The target is the bacterial DNA-binding protein HU-alpha.

Target sequence: MRKPELAAAIAESTGLSKTKANEVLTALTDEITRAVSDGNAVQLIGFGTFETRRRNERTGKNPQTGEAIKIPASNYVAFKAGKALKEAVN

Starting binder sequence: SEEAILALIPLMTAAMAGDFPEMVEELGLTPIEDGDDGDGEYEMTEEQFEAFMDMVFDRLAEALRRS

All structures and binding effects described here are predicted by computation, and none is measured.

## Design 1: Ser1Leu + Phe52Val

Binder Ser1 grazes target Lys20 and Val24, while Phe52, in the binder's second helix, rests against target Phe47, Phe50 and Phe79. Provided Ser1Leu + Phe52Val is present, the binder's hold on the target is predicted to loosen. Leu1 reaches target Val24 and Ala27, but Val52 finds no lasting contact. Valine is probably too short for the aromatic cluster. The starting binder remains the parent sequence, the best so far.

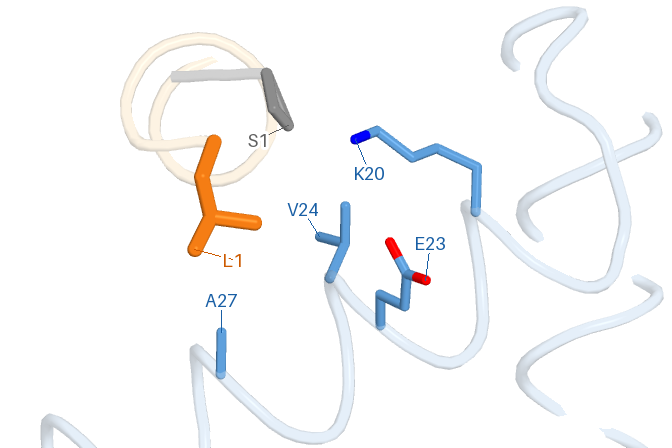
Ser1Leu near target Lys20, Glu23, Val24 and Ala27, with the old side chain gray, the new one orange and target residues blue. Throughout, dashed lines are the polar contacts of just the one model drawn; the text counts only contacts that most of the models share.

## Design 2: Ile32Leu + Tyr42Asp

Binder loop residue Ile32 touches target Ala78, and strand residue Tyr42 pairs its backbone with target Phe79. With these swaps, the modelled association seems to deteriorate sharply. No reliable bound structure emerges. Aspartate forms strands poorly and may disrupt the pairing, though Leu32 could contribute.

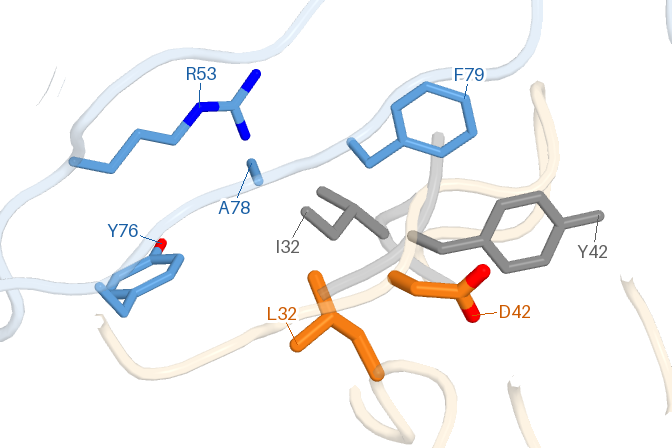
Ile32Leu and Tyr42Asp with target Arg53, Tyr76, Ala78 and Phe79.

## Design 3: Glu41Ile + Phe57Ile

Glu41, on the binder strand, forms a salt bridge with target Arg53 and touches Lys80. Phe57, in the second helix, meets target Leu6. Glu41Ile + Phe57Ile — predicted call: no real difference. Ile41 keeps only Lys80, and Ile57 shifts to target Thr29. The salt bridge looks dispensable, unless other changes offset its loss. Neither swap is kept.

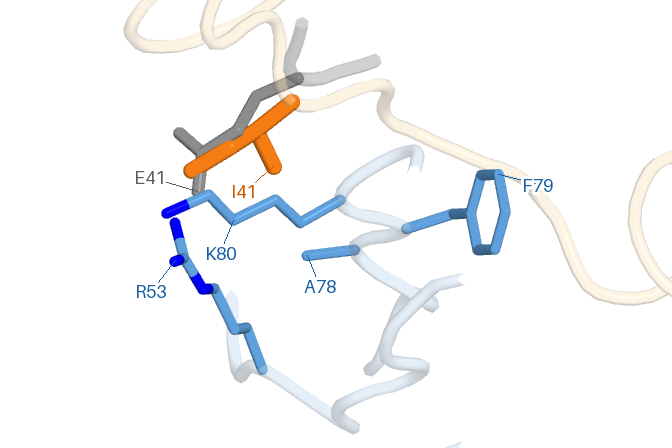
Glu41Ile with target Arg53, Ala78, Phe79 and Lys80.

## Design 4: Leu8Ser + Phe52Ser

Leu8, in the binder's first helix, lies against target Ile10 and Val24, and binder Phe52 sits in the target's phenylalanine cluster. Provided both serines are present, the hold is expected to loosen greatly. The complex cannot be modelled with confidence. Small polar side chains probably leave both hydrophobic patches unfilled.

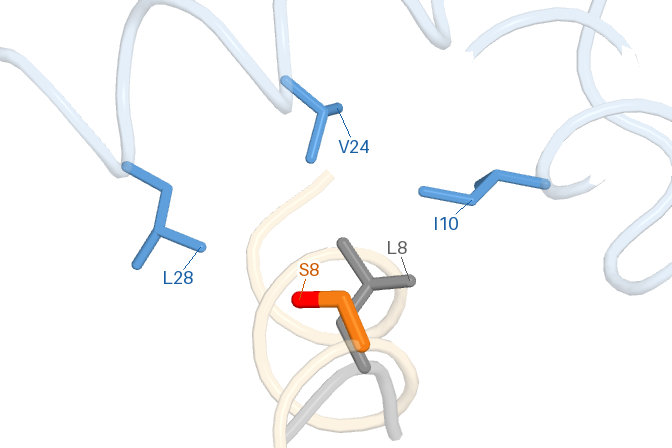
Leu8Ser with target Ile10, Val24 and Leu28.

## Design 5: Ile9Phe + Ser67Thr

Ile9, in the binder's first helix, contacts target Leu44, while terminal Ser67 has no regular partner. With these swaps, the computed association seems to hold. Phe9 spreads over target Leu28, Leu44 and Ile45, Thr67 stays free, and binder Ala4 loses target Val24. There appears to be room for a ring, without net benefit. The parent sequence stands.

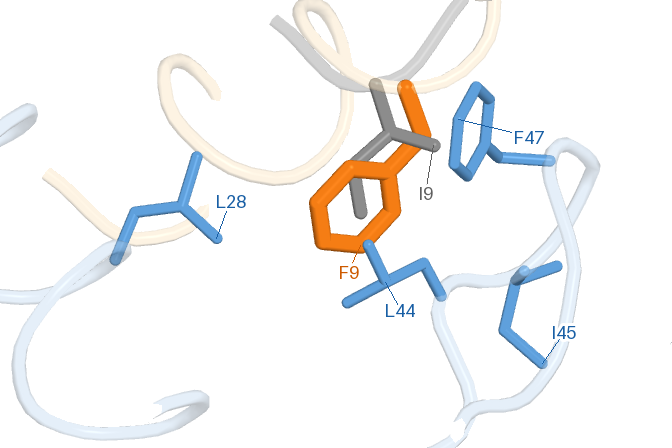
Ile9Phe with target Leu28, Leu44, Ile45 and Phe47.

## Design 6: Thr13Tyr + Asp58Leu

Thr13, in the binder's first helix, brushes target Gly46, Phe47, Ala84 and Leu85. Asp58, in the second, touches target Met1. Thr13Tyr + Asp58Leu — predicted call: worse. The binder's placement becomes uncertain, so contacts offer no explanation. Tyrosine may crowd the site, or the lost charge may matter.

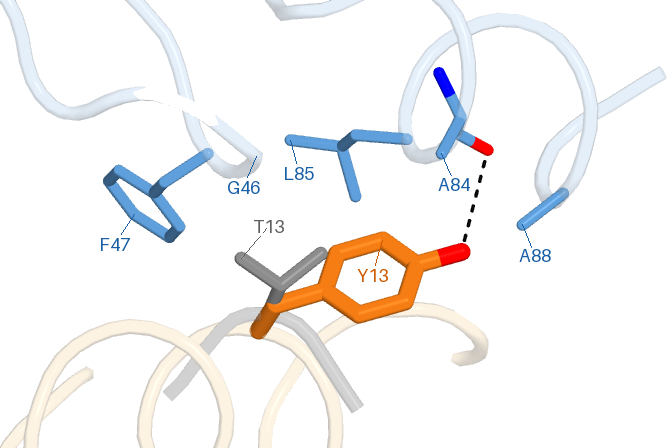
Thr13Tyr with target Gly46, Phe47, Ala84, Leu85 and Ala88.

## Design 7: Phe49Leu + Ala61Leu

In the binder's second helix, Phe49 contacts target Ile32, Val36, Phe50 and Val77, and Ala61 skims target Met1, Leu6 and Ala9. Provided both leucines are present, the hold is predicted to tighten. Leu49 keeps target Ile32 and Phe50, Leu61 settles against target Glu5 and Leu6, and binder Met53 gains target Ile32. Leu61 may fill empty space while the smaller Leu49 lets the helix settle, but their effects cannot be separated. Both enter the parent sequence.

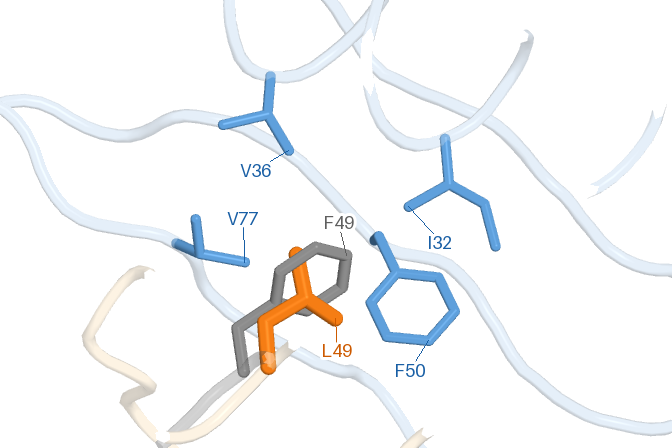
Phe49Leu with target Ile32, Val36, Phe50 and Val77.

## Design 8: Leu6Glu + Tyr42Phe

The binder's own Leu6, in its first helix, makes no persistent target contact. Tyr42 is hydrogen-bonded through its backbone to target Phe79. With these swaps, the predicted association seems unchanged. Glu6 also stays clear of the target, and Phe42 retains the backbone bond, suggesting the hydroxyl is unnecessary. Neither is carried forward.

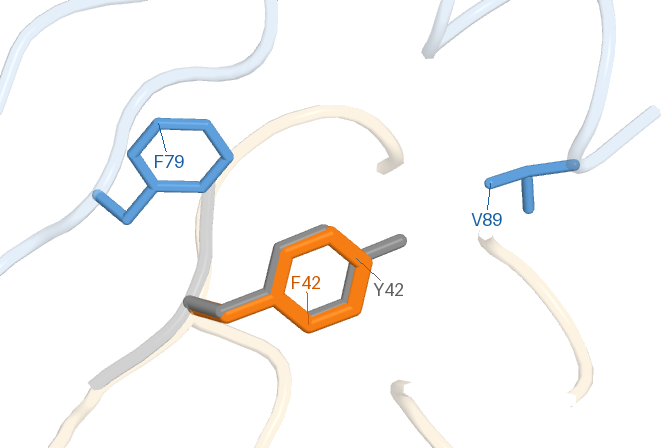
Tyr42Phe with target Phe79 and Val89.

## Design 9: Met12Leu + Leu60Ile

Binder Met12, in the first helix, spans target Leu28 and Phe47, and Leu60, in the second, touches target Leu6. Met12Leu + Leu60Ile — computed call: worse. Leu12 keeps only Phe47, while Ile60 still meets Leu6. Binder Leu8, Met53 and Val56 lose target Ile10, Phe50 and Phe47, respectively. Changed branching probably disturbs the close fit, even though both side chains stay hydrophobic.

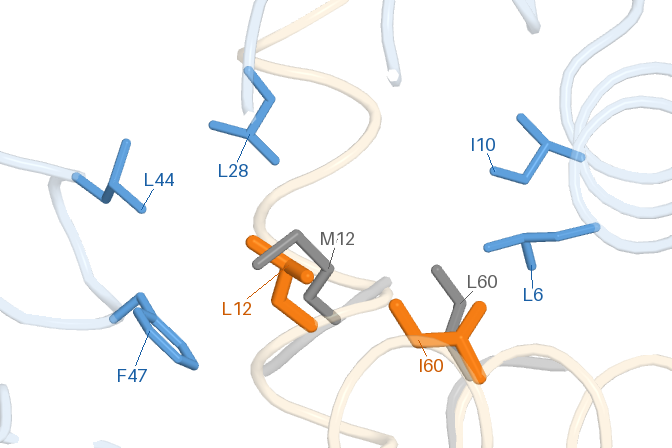
Met12Leu and Leu60Ile with target Leu6, Ile10, Leu28, Leu44 and Phe47.

## Design 10: Ile5Tyr + Phe52His

Ile5, early in the binder's first helix, lightly touches target Val24 and Ala27. Phe52 contacts target Phe47, Phe50 and Phe79. Provided these swaps are present, the modelled hold loosens markedly. Tyr5 reaches target Leu28, but His52 retains only Phe50, and binder Met16 loses target Leu85. A smaller, polar ring probably suits the cluster poorly, although Tyr5 may share responsibility.

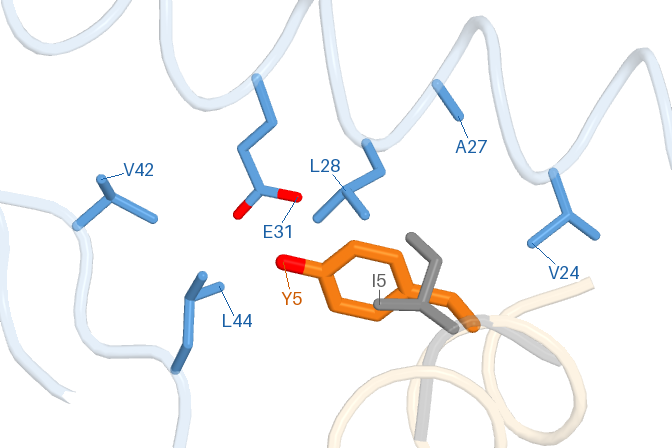
Ile5Tyr with target Val24, Ala27, Leu28, Glu31, Val42 and Leu44.

## Design 11: Met16Lys + Phe52Trp

Met16, in the binder's first helix, lies on target Phe47 and Leu85, and binder Phe52 shares Phe47 with it. With these swaps, the predicted association seems to deteriorate severely. No dependable complex is obtained. Lysine may bury a charge among nonpolar residues, tryptophan may overfill the cluster, or both.

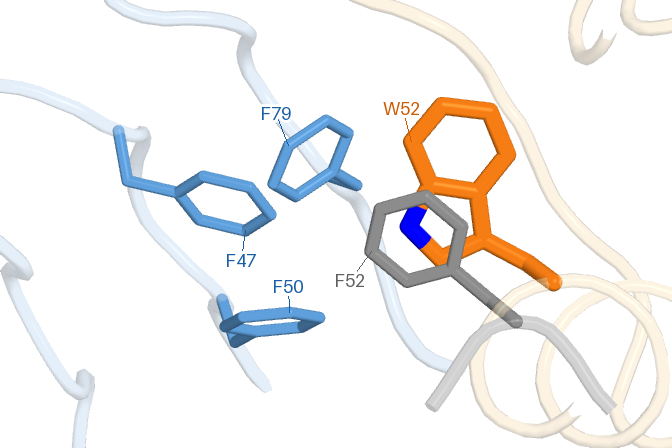
Phe52Trp with target Phe47, Phe50 and Phe79.

## Design 12: Ala4Pro + Gly40Ala

Ala4, near the start of the binder's first helix, touches target Val24. Gly40, on the strand, bonds to the backbone of target Ala81. Ala4Pro + Gly40Ala — predicted call: better. Both contacts persist, and Ala40 adds target Lys86. That extra packing may help, as may a stiffer backbone at either site. The pair joins the parent sequence.

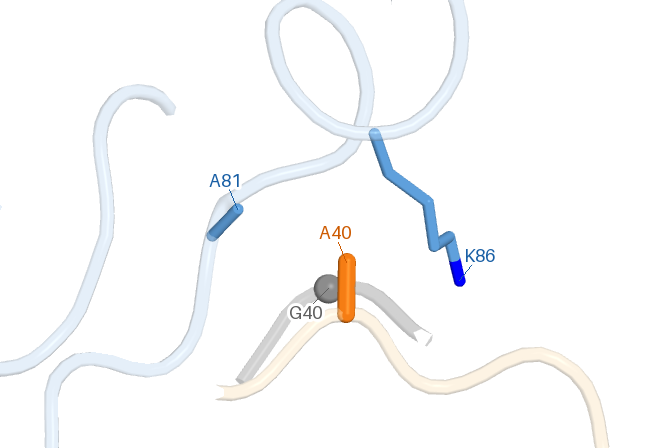
Gly40Ala with target Ala81 and Lys86.

## Design 13: Gly38Arg + Phe57Tyr

Binder loop residue Gly38 grazes target Lys86, and Phe57 now contacts target Leu6, Leu25, Leu28 and Thr29. Provided these swaps are present, the hold is expected to stay about the same. Arg38 remains marginal. Tyr57 hydrogen-bonds to Thr29 and gains target Met1 but gives up Leu28, apparently an even trade. The parent sequence is unchanged.

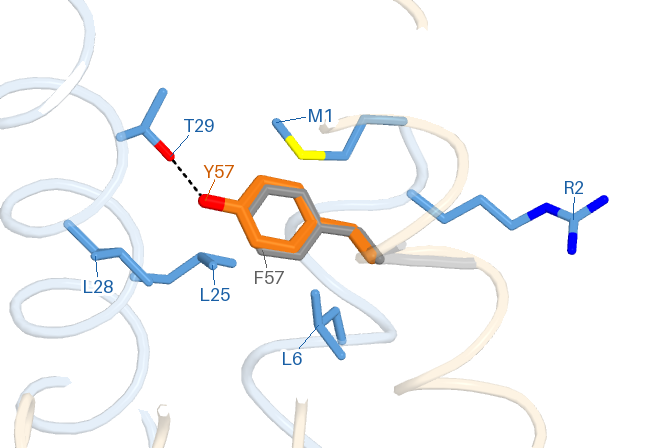
Phe57Tyr with target Met1, Arg2, Leu6, Leu25, Leu28 and Thr29.

## Design 14: Leu11Tyr + Phe52Gln

Leu11, in the binder's first helix, just reaches target Thr14, while Phe52 occupies the aromatic cluster. With these swaps, the computed association seems to deteriorate greatly. Tyr11 has no stable partner, and Gln52 keeps only target Phe50. Binder Met16, Ala17 and Met53 also lose contacts. New peripheral ones, including a hydrogen bond from binder Glu46 to target Ser37, apparently cannot replace the central packing.

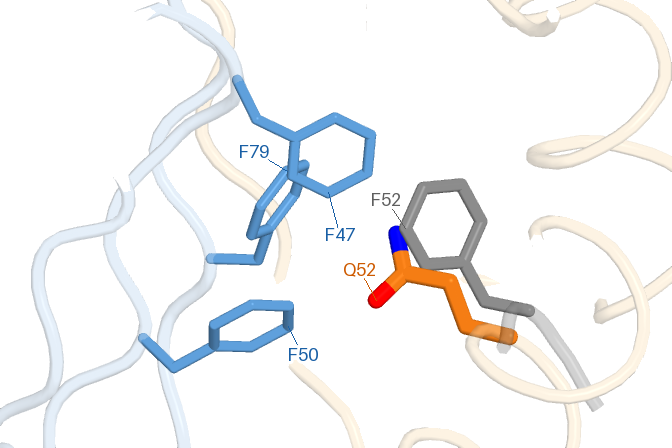
Phe52Gln with target Phe47, Phe50 and Phe79.

## Design 15: Pro10Gln + Gly18Pro

In the binder's first helix, Pro10 has no consistent target contact and Gly18 skims target Ala88. Pro10Gln + Gly18Pro — modelled call: better. Neither position changes partners, but binder Leu8 gains target Leu25 and Leu61 gains target Arg2. The benefit may be indirect, perhaps because removing a mid-helix proline restores a backbone hydrogen bond, though neither swap is tested alone. Both pass into the parent sequence.

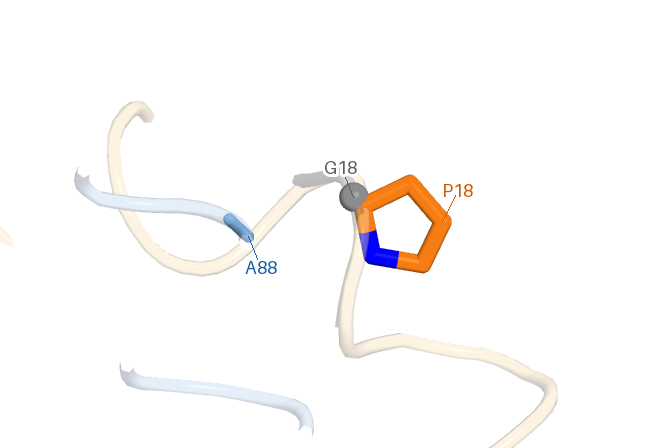
Gly18Pro beside target Ala88.

## Design 16: Thr13Leu + Phe20Leu

Binder Thr13 lies at the edge of target Gly46, Phe47, Ala84 and Leu85. Phe20, later in the same helix, covers target Phe79, Ala81, Leu85 and Val89. Provided both leucines are present, the hold is predicted to loosen substantially. Leu13 engages Phe47 and Leu85, but Leu20 loses Phe79 and Ala81. Binder Ala17, Pro21 and Ala40 lose target Ala84, Ala88 and Lys86, respectively. Leu20 may fall short, or Leu13 may wedge the helix away.

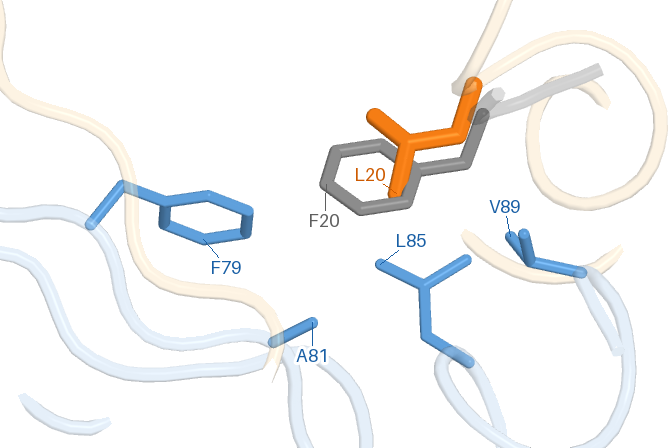
Phe20Leu with target Phe79, Ala81, Leu85 and Val89.

## Design 17: Tyr42Phe + Phe57Tyr

Binder Tyr42 pairs with the backbone of target Phe79, and Phe57 rests on target Leu6, Leu25, Leu28 and Thr29. With these swaps, the modelled association seems to hold. Phe42 preserves the pairing, and Tyr57 again trades Leu28 for target Met1 and a hydrogen bond to Thr29. Both sites appear to accept either ring. Neither swap is adopted.

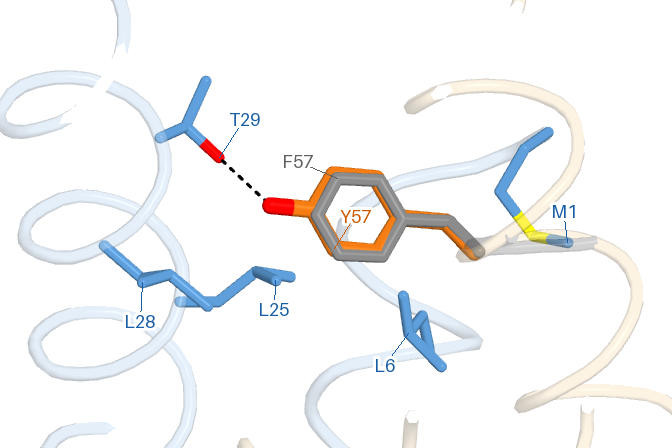
Phe57Tyr with target Met1, Leu6, Leu25, Leu28 and Thr29.

## Design 18: Tyr42His + Leu64Asn

Binder Tyr42 bonds to the backbone of target Phe79, and Leu64, late in the second helix, contacts target Ala9 and Ile10. Tyr42His + Leu64Asn — predicted call: worse. His42 keeps the backbone bond. Asn64 retains Ala9 and hydrogen-bonds to target Glu12 but loses Ile10, while binder Leu49 and Phe57 lose target Ile32 and Leu28, respectively. An exposed hydrogen bond probably compensates poorly for lost hydrophobic packing, though His42 may also carry a cost.

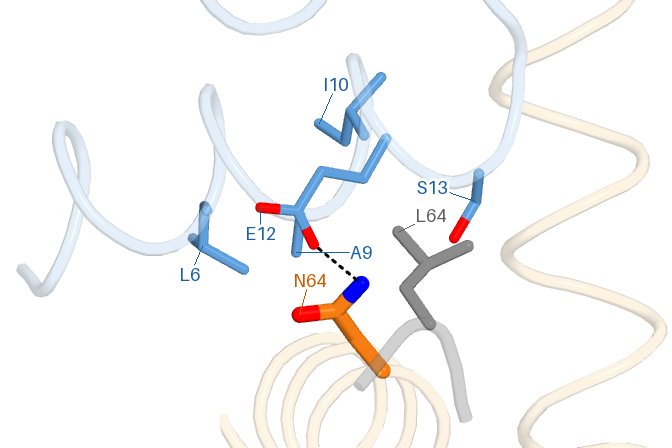
Leu64Asn with target Leu6, Ala9, Ile10, Glu12 and Ser13.

## The best design and what the target favors

Design 15 is the best overall, carrying Ala4Pro + Pro10Gln + Gly18Pro + Gly40Ala + Phe49Leu + Ala61Leu. It is predicted to bind far better than the starting binder, with a confidently modelled interface.

Final binder sequence: SEEPILALIQLMTAAMAPDFPEMVEELGLTPIEDGDDGDAEYEMTEEQLEAFMDMVFDRLLEALRRS

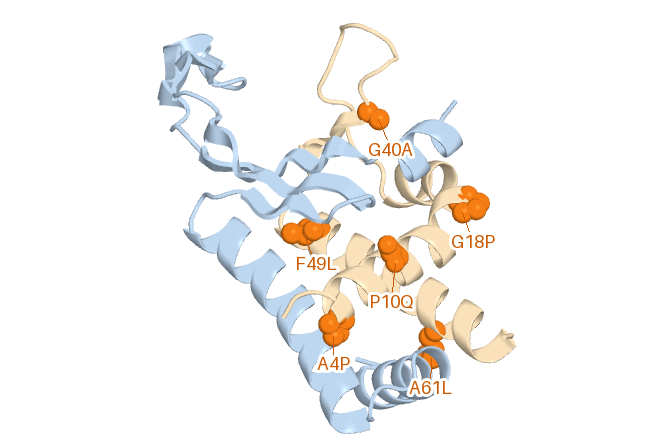
The final complex, with the target pale blue, the binder pale orange and side chains that differ from the start as orange spheres.

The predictions favor a broad, closely fitted hydrophobic surface, although every swap comes paired, so single-position preferences are inferences. At its center, binder Phe52 meets target Phe47, Phe50 and Phe79, and every design replacing it fares worse. Binder Met12, Met16 and Phe20 extend that surface across target Leu28, Phe47, Leu85 and Val89. Nonpolar side chains at binder positions 8, 60, 61 and 64 cover the target helix bearing Leu6, Ala9 and Ile10, while leucine suffices at 49 against target Ile32 and Phe50. Position 57 tolerates phenylalanine, tyrosine or isoleucine.

The favored designs also pair the backbones of binder residues 40, 42 and 44 with target Ala81, Phe79 and Val77, with alanine at 40 and tyrosine or phenylalanine at 42. They have prolines at binder positions 4 and 18, but none at 10.

The predictions argue against polar or charged side chains in the hydrophobic patches, aspartate at binder position 42, added bulk at 13, and resizing Phe20 or Phe52.